Side-chain swaps in an antibody Fv against a YxeA family protein

The target was a YxeA family protein from Lactococcus lactis: MNYGTIPYYVQLTQDGKSEKITYNDGTSGTIYRYNLTGYDKSGKSQQVKLIESRILKHDAYLKAAYSKKENVISWEEVKKSEVPVAALEELNSRK

The starting antibody Fv, numbered sequentially along each chain, was: VH: EVQLQQSGPELVKPGASVKISCKTSGYNFTLYTIYWVKQSLGKSLEWIGGNQILKGTTTYKQFFKGKATLTVDKSSSTAYMELRSLTSEDSAVYYCARVEVIKSGKTYFWGQGTSVTVSS VL: DIVMTQSQKFMSTSVGDRVSVTCKSSQNVKKYLAWYQQKPGQSPKALIYSRSTRLSGVPDHFTGSGSGTDFTLTISNVQSADLAEYFCQQYYKGQSTFGGGTKLEIK

Structure prediction before any mutation:
Amino acid sequence: MNYGTIPYYVQLTQDGKSEKITYNDGTSGTIYRYNLTGYDKSGKSQQVKLIESRILKHDAYLKAAYSKKENVISWEEVKKSEVPVAALEELNSRK
Amino acid sequence: EVQLQQSGPELVKPGASVKISCKTSGYNFTLYTIYWVKQSLGKSLEWIGGNQILKGTTTYKQFFKGKATLTVDKSSSTAYMELRSLTSEDSAVYYCARVEVIKSGKTYFWGQGTSVTVSS
Amino acid sequence: DIVMTQSQKFMSTSVGDRVSVTCKSSQNVKKYLAWYQQKPGQSPKALIYSRSTRLSGVPDHFTGSGSGTDFTLTISNVQSADLAEYFCQQYYKGQSTFGGGTKLEIK
């Protein structure tokens, strides 16, 4: 449980933007940045940001734990049926 | 705020295994590496290994391969270290520590330590 | 494995003095070096990372310097609160090792 966060639901309709980086131990890699519009259980929107080391599954639905200070603290993939109705309606209207 | 809360002290017999938890909160768990460090009474710090969570890689100091197993559970933002086949030489305080992997201007936070005592 | 050597296990000094704690690596670890302070009964506290960059909240009388193999933590104008053990750590390329520690005693 991510105490002090608000869940926002997103759908991965675009690949993350790739970026080459040097990690803080001197190793190199590629990360993928996602800038997404997420919706809470009432359909209220929030811009959320993800950083991943791989491209995530296209069209997957995610439940993101968001805080204003840290943006997304964690996320999990959820089934379409687990997305609150108001959030799902907003996600569908943006396709 | 950032917090690393380790599980409580363990008193165990030789040959047993122990699994220490390091629960984190207040930050994006995947943007950090979790290190594990051993400190025997009156001794130096020994790096055991770490989970680079973003890349999903785990690195061990050679001496600790086969002794320690480092895992993470992203859904609970918790890192674990299991120590197997315990002997008296494994008695120590064990720390987890968080190290940022992307941003410069690193923050280093350490757990409070978990005492493991192996006695017959 | 990269060995980190702190050749002095103990150092004695007085309040107001300047001391240098040294650390040598068996291989070039470039700037990927940190310094830690540990007081009795406490978790280690990071002072310096990236060889010379102080962490937020660390007093400016702690200074890190060095090359890729020879590193120094300088404590200027030593205070009684600086009584502690000091460790270097290399963290180059996904591996890490600590030095053996240097205990600073205040006379």

Every structure and every verdict on binding here came from computation, not from experiment.

The first mutant, heavy N28A+I102S, was predicted to bind far more weakly than the starting design, our initial template. Heavy N28 had hydrogen-bonded to the backbone of target V72 and rested against I73, while heavy I102 had covered target I21 and Y23. With both shortened, the antibody could not be placed reliably, perhaps because two footholds went at once.

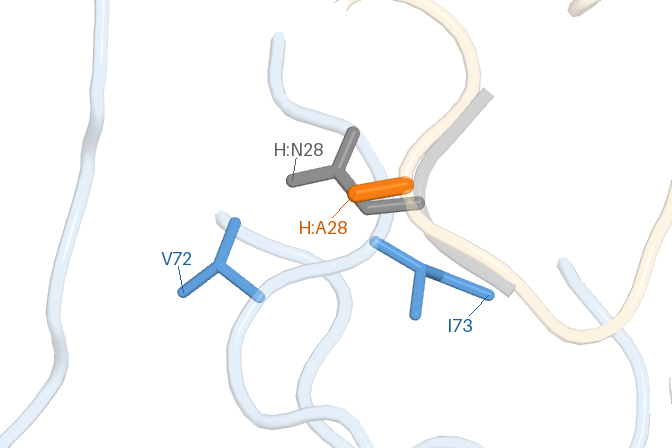
Heavy N28A beside target V72 and I73, with the old side chain gray, the new one orange and target residues blue. In every panel, a dashed line is a polar contact in that particular model; a bond that most other predictions lack is treated as absent in the text.

Heavy G26A+I102Y left predicted binding about the same, so the template stayed. Heavy Y102 kept target I21 and Y23, reached I31 and hydrogen-bonded to R33, while heavy A26 only grazed the surface. Heavy K55 also gained a hydrogen bond to target T27, yet the extra contacts brought no net benefit.

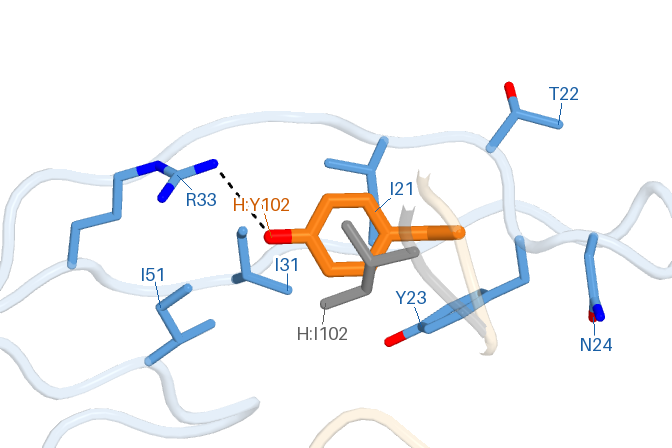
Heavy I102Y among target I21, Y23, I31 and R33.

With heavy L31V+L54R, the modelled interface deteriorated sharply. Heavy L31 had leaned on target I51, and heavy L54 on target E52 and S53. No dependable binding arrangement emerged. Valine may have been too short, or charged arginine a poor substitute for leucine.

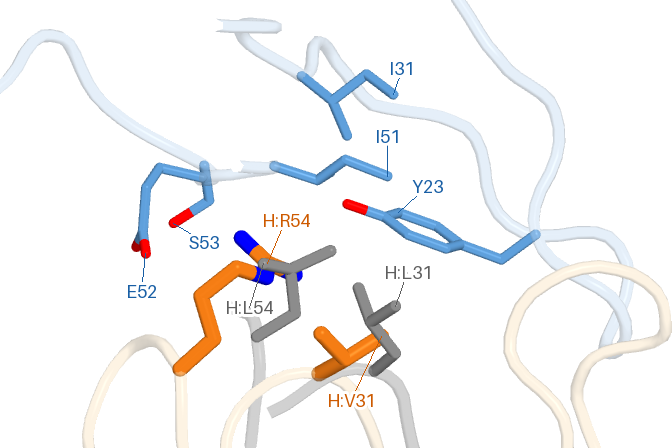
Heavy L31V+L54R laid onto the template's pose, near target I51, E52 and S53.

Light Y32T+Y92R was predicted to diminish binding greatly. Light Y32 had lain across target N24, D25 and G26, whereas light Y92 had only brushed target D25. The mutant's position was uncertain, plausibly because threonine could not replace a broad ring against that turn.

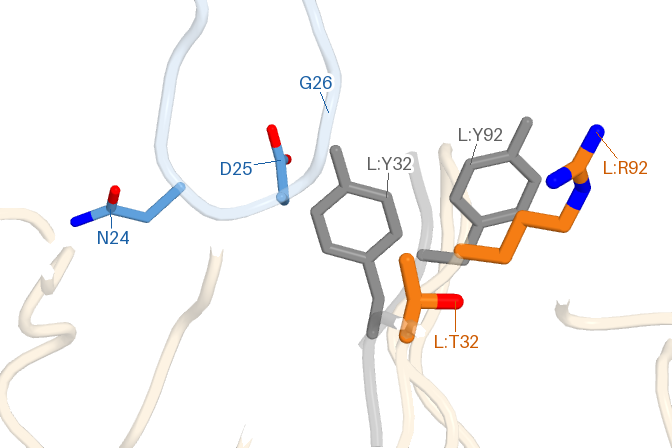
Light Y32T+Y92R laid onto the template's pose, beside target N24, D25 and G26.

Heavy L31Y+K55I was predicted to bind more tightly and became the template. Heavy Y31 still pressed against target I51 but also hydrogen-bonded to its backbone, which a leucine side chain cannot do. Heavy I55 took over the contact with target Y23, offering the ring an uncharged partner. Heavy N28 gained a hydrogen bond to the backbone of target I73, while heavy L54 lost its packing against target S53. Either swap could have supplied the gain.

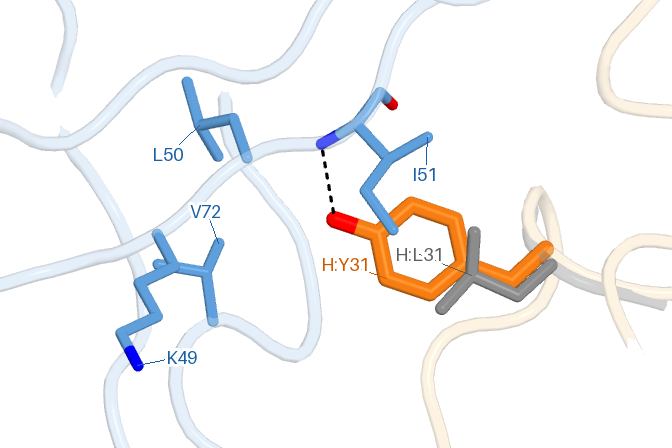
Heavy L31Y beside target K49, L50, I51 and V72.

On that template, heavy G26N+L54H made the modelled interface deteriorate badly. Heavy N26 reached target Y3, but heavy H54 only skimmed target Y23 and S53, giving up leucine's packing against I51 and E52 and its backbone hydrogen bond to S53. Heavy N28 lost its new bond, and light K93 came off target T27. The more polar histidine probably suited this patch poorly.

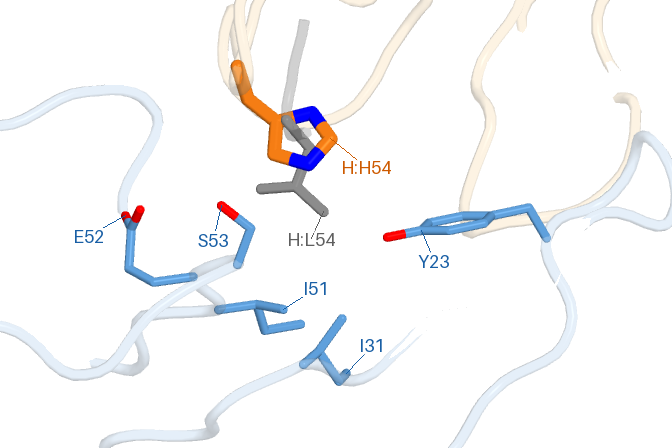
Heavy L54H near target Y23, I51, E52 and S53.

Heavy F29Y+Q52P was predicted to bind much more weakly. Both original residues had made only glancing contacts, yet the antibody shifted, and heavy N28 lost its whole hold on target V72 and I73. New packing by heavy Y27 and I55 did not compensate. Proline's constrained backbone or the added hydroxyl may have disturbed the loops.

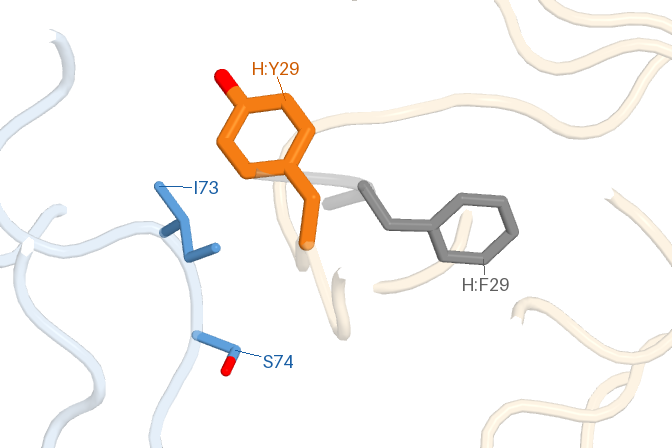
Heavy F29Y beside target I73 and S74.

Next came heavy Y31G + light Y91R, which was predicted to diminish binding severely. Glycine removed the side chain that had gripped target I51, and arginine replaced a ring that had rested on target N24. No convincing complex was found, and either loss could have been responsible.

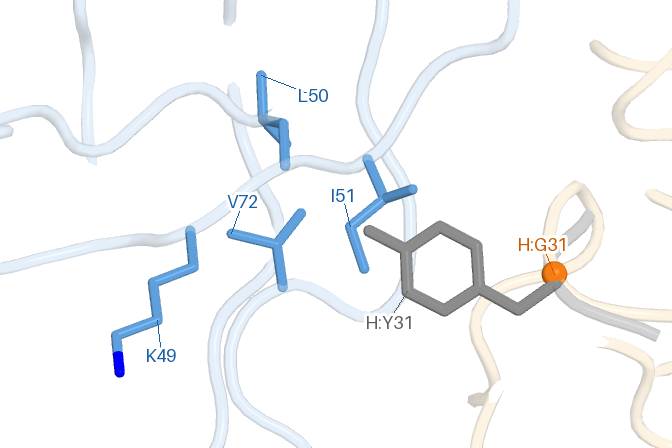
Heavy Y31G near target K49, L50, I51 and V72.

Heavy L54F+I102F was predicted to boost binding, and both swaps joined the template. Heavy F54 kept leucine's contacts with target I51 and E52 and the backbone hydrogen bond to S53, while extending its packing to Y23, I31 and S53. Heavy F102 added target Y23 to the I21 and I51 that isoleucine had touched in the preceding template. Although heavy I55 eased off target Y23, the two flat, nonpolar rings seemed to cover this hydrophobic patch more fully.

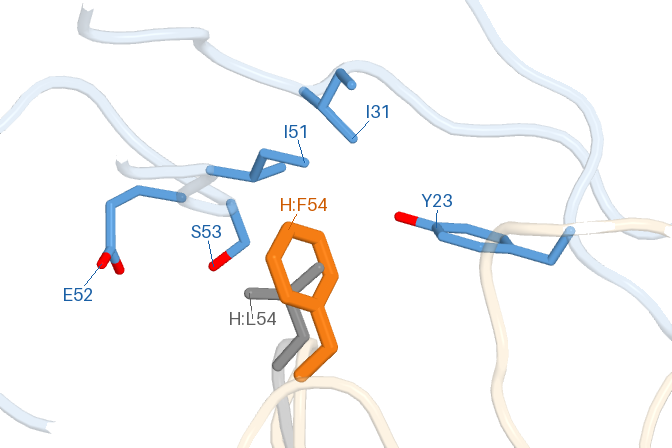
Heavy L54F among target Y23, I31, I51, E52 and S53.

With heavy F54W + light Y91H, the modelled interface deteriorated greatly. The antibody moved, leaving heavy W54 against target K20 instead of the patch phenylalanine had occupied. Light H91 made no lasting contact, and light K93 lost target T27. Tryptophan may have been too bulky, though the light-chain swap could also have caused the move.

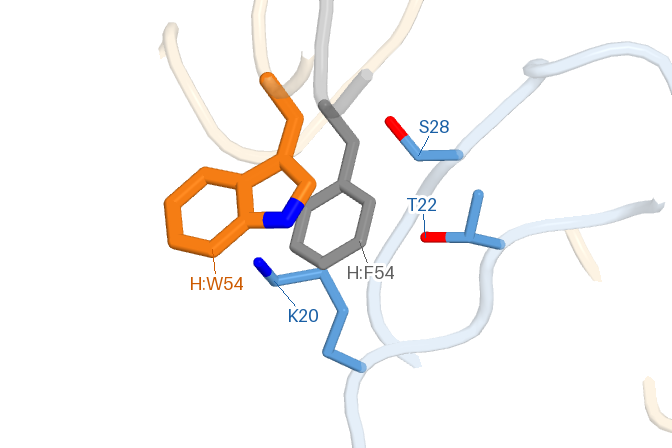
Heavy F54W near target K20, T22 and S28, with the template laid onto the new pose.

Heavy G26L+Y27H was predicted to bind more weakly. Heavy H27 hydrogen-bonded to target E70 and nestled against E70 and I73, where tyrosine had merely brushed I73, and heavy L26 found no stable partner. Heavy I55 regained target Y23, but heavy N28 lost its bond to target V72 and heavy Y31 its packing against target I51. The new contacts apparently cost more useful ones.

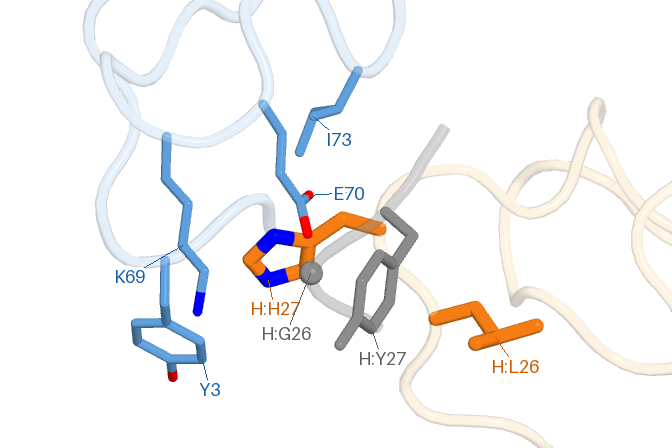
Heavy G26L+Y27H near target Y3, K69, E70 and I73.

Heavy V99L + light Y91A was predicted to diminish binding sharply. Heavy V99 had grazed target N24, and light Y91 target N24 and D25. Neither replacement kept a consistent contact, and the antibody shifted. Such faint contacts hardly explained the loss, so these residues may have supported the neighbouring loops.

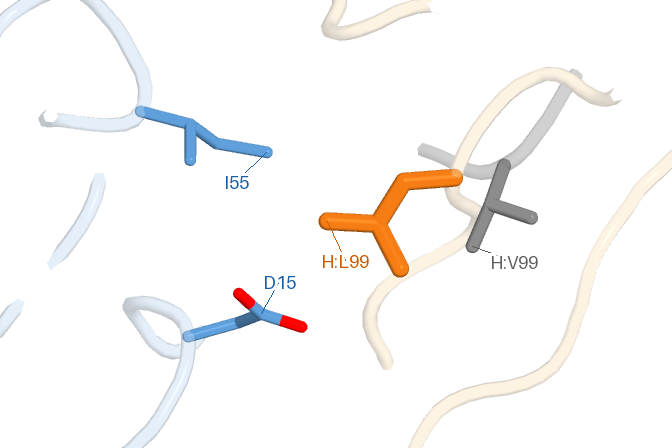
Heavy V99L with target D15 and I55, the template laid onto the new pose.

Heavy Y27L+F102I was predicted to bind far more weakly. Heavy L27 lost tyrosine's slight touch on target I73. Heavy I102 retained target Y23 but let go of I21 and I51, suggesting thinner coverage of the hydrophobic patch.

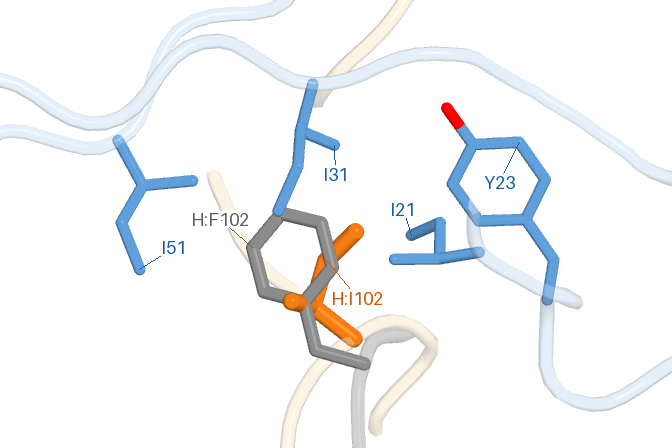
Heavy F102I among target I21, Y23, I31 and I51.

The related mutant heavy Y27S+F102I left predicted binding essentially unchanged and was not kept. Heavy S27 skimmed target E70 and I73, and this time heavy I102 held both target Y23 and I51. Heavy E100 and V101 lost their backbone hydrogen bonds to target N24, but heavy V101 moved its packing from target Y23 to N24, and heavy K103 formed a salt bridge with target E70. That rearrangement may have compensated, so the value of heavy F102 seemed to depend on its surroundings.

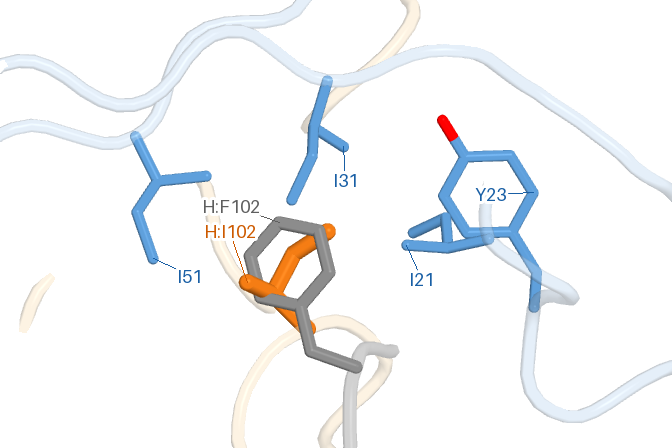
Heavy F102I beside target I21, Y23, I31 and I51.

The modelled interface of heavy I55Y + light Y32R deteriorated drastically. Heavy I55 had been only marginally involved, but light Y32 had covered target N24 through G26. As with the earlier mutant lacking that ring, no trustworthy placement emerged, which pointed toward light Y32 without isolating it.

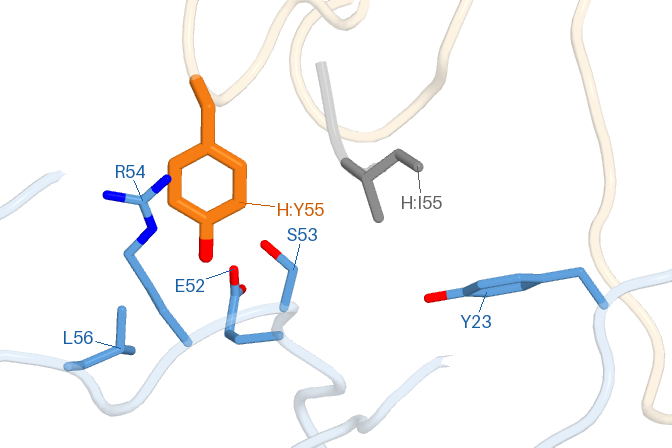
Heavy I55Y laid onto the template's pose, near target Y23, E52 and S53.

Heavy I55Y+V101K was predicted to bind much more weakly. Heavy Y55 made new hydrogen bonds to target Y23 and the T30 backbone, and lay against Y23, G29 and S53. However, heavy K101 lost valine's backbone pairing with target N24, heavy F54 came off target Y23, and heavy F102 off target I51. The tyrosine may have crowded its neighbours, or the lysine unsettled its loop.

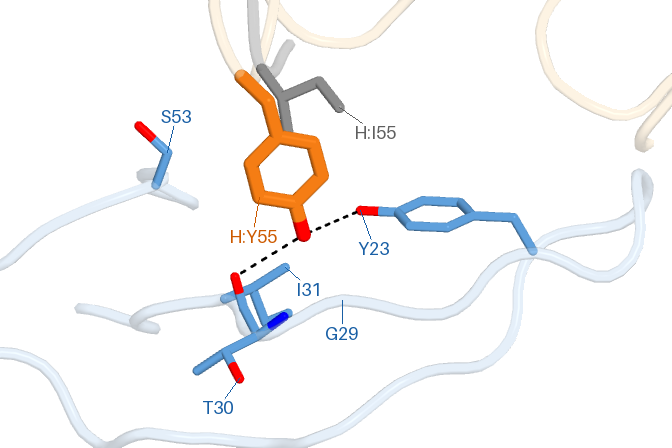
Heavy I55Y among target Y23, G29, T30 and S53.

Heavy K106H + light Y91H was predicted to diminish binding greatly. Heavy H106 reached target Y23, where lysine had had no regular partner, while light H91 kept only a faint touch on target D25. The antibody shifted, again suggesting that light Y91 mattered more than its contacts implied.

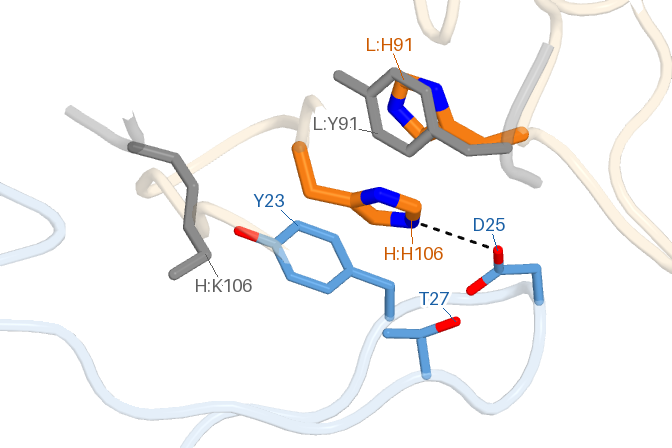
Heavy K106H + light Y91H near target Y23, D25 and T27, with the template laid onto the new pose.

With heavy Y31A + light K93S, the modelled interface deteriorated severely. Alanine lacked the reach and hydroxyl that heavy Y31 had brought to target I51. Light K93 had paired backbones with target D25 and lain against T27, and serine was probably too short for that packing. The complex could not be modelled with confidence.

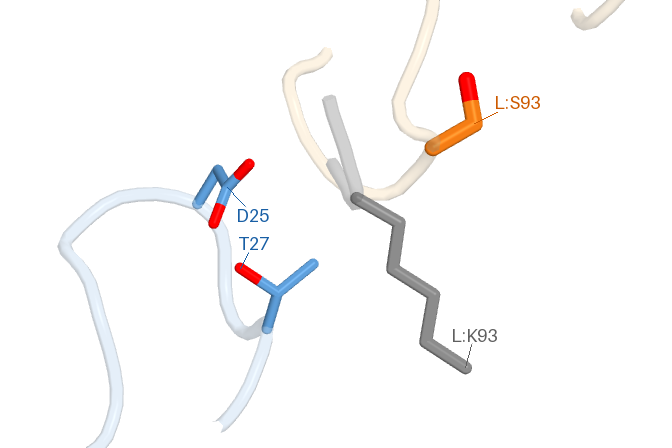
Light K93S laid onto the template's pose, beside target D25 and T27.

The best design overall therefore carried heavy L31Y+L54F+K55I+I102F with an unchanged light chain. It had a confidently modelled interface and was predicted to bind far more tightly than the start.

Its sequence was: VH: EVQLQQSGPELVKPGASVKISCKTSGYNFTYYTIYWVKQSLGKSLEWIGGNQIFIGTTTYKQFFKGKATLTVDKSSSTAYMELRSLTSEDSAVYYCARVEVFKSGKTYFWGQGTSVTVSS VL: DIVMTQSQKFMSTSVGDRVSVTCKSSQNVKKYLAWYQQKPGQSPKALIYSRSTRLSGVPDHFTGSGSGTDFTLTISNVQSADLAEYFCQQYYKGQSTFGGGTKLEIK

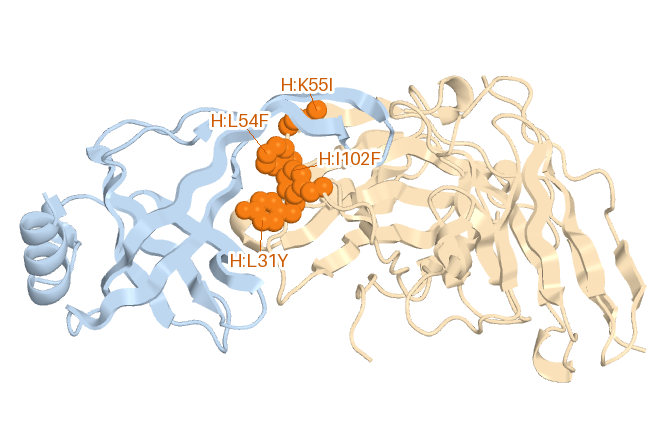
The whole final complex, with the target pale blue, the antibody pale orange and the side chains that differ from the start as orange spheres.

So what did this target want? The predictions favored aromatic coverage of the hydrophobic patch formed by target I21, Y23, I31 and I51. That meant phenylalanine at heavy 54 and 102, although isoleucine or tyrosine at 102 was tolerated in some settings. It also meant tyrosine at heavy 31, able both to pack and to hydrogen-bond to the target backbone, accompanied by isoleucine at heavy 55. Since the swaps came in pairs, these individual preferences remained inferences.

Around that patch, the predictions favored keeping the hydrogen bonds from heavy N28 to the backbone of target V72, from the backbones of heavy E100 and V101 to target N24, and from those of light K93 and G94 to target D25. They also favored tyrosine at light 32, lying over that turn, and at light 91 beside it. They disfavored mutants with small residues at heavy 31, with arginine, histidine or tryptophan at heavy 54, or with tyrosine at heavy 55, and they gave no reward for new contacts gained at the expense of the central packing and backbone hydrogen bonds.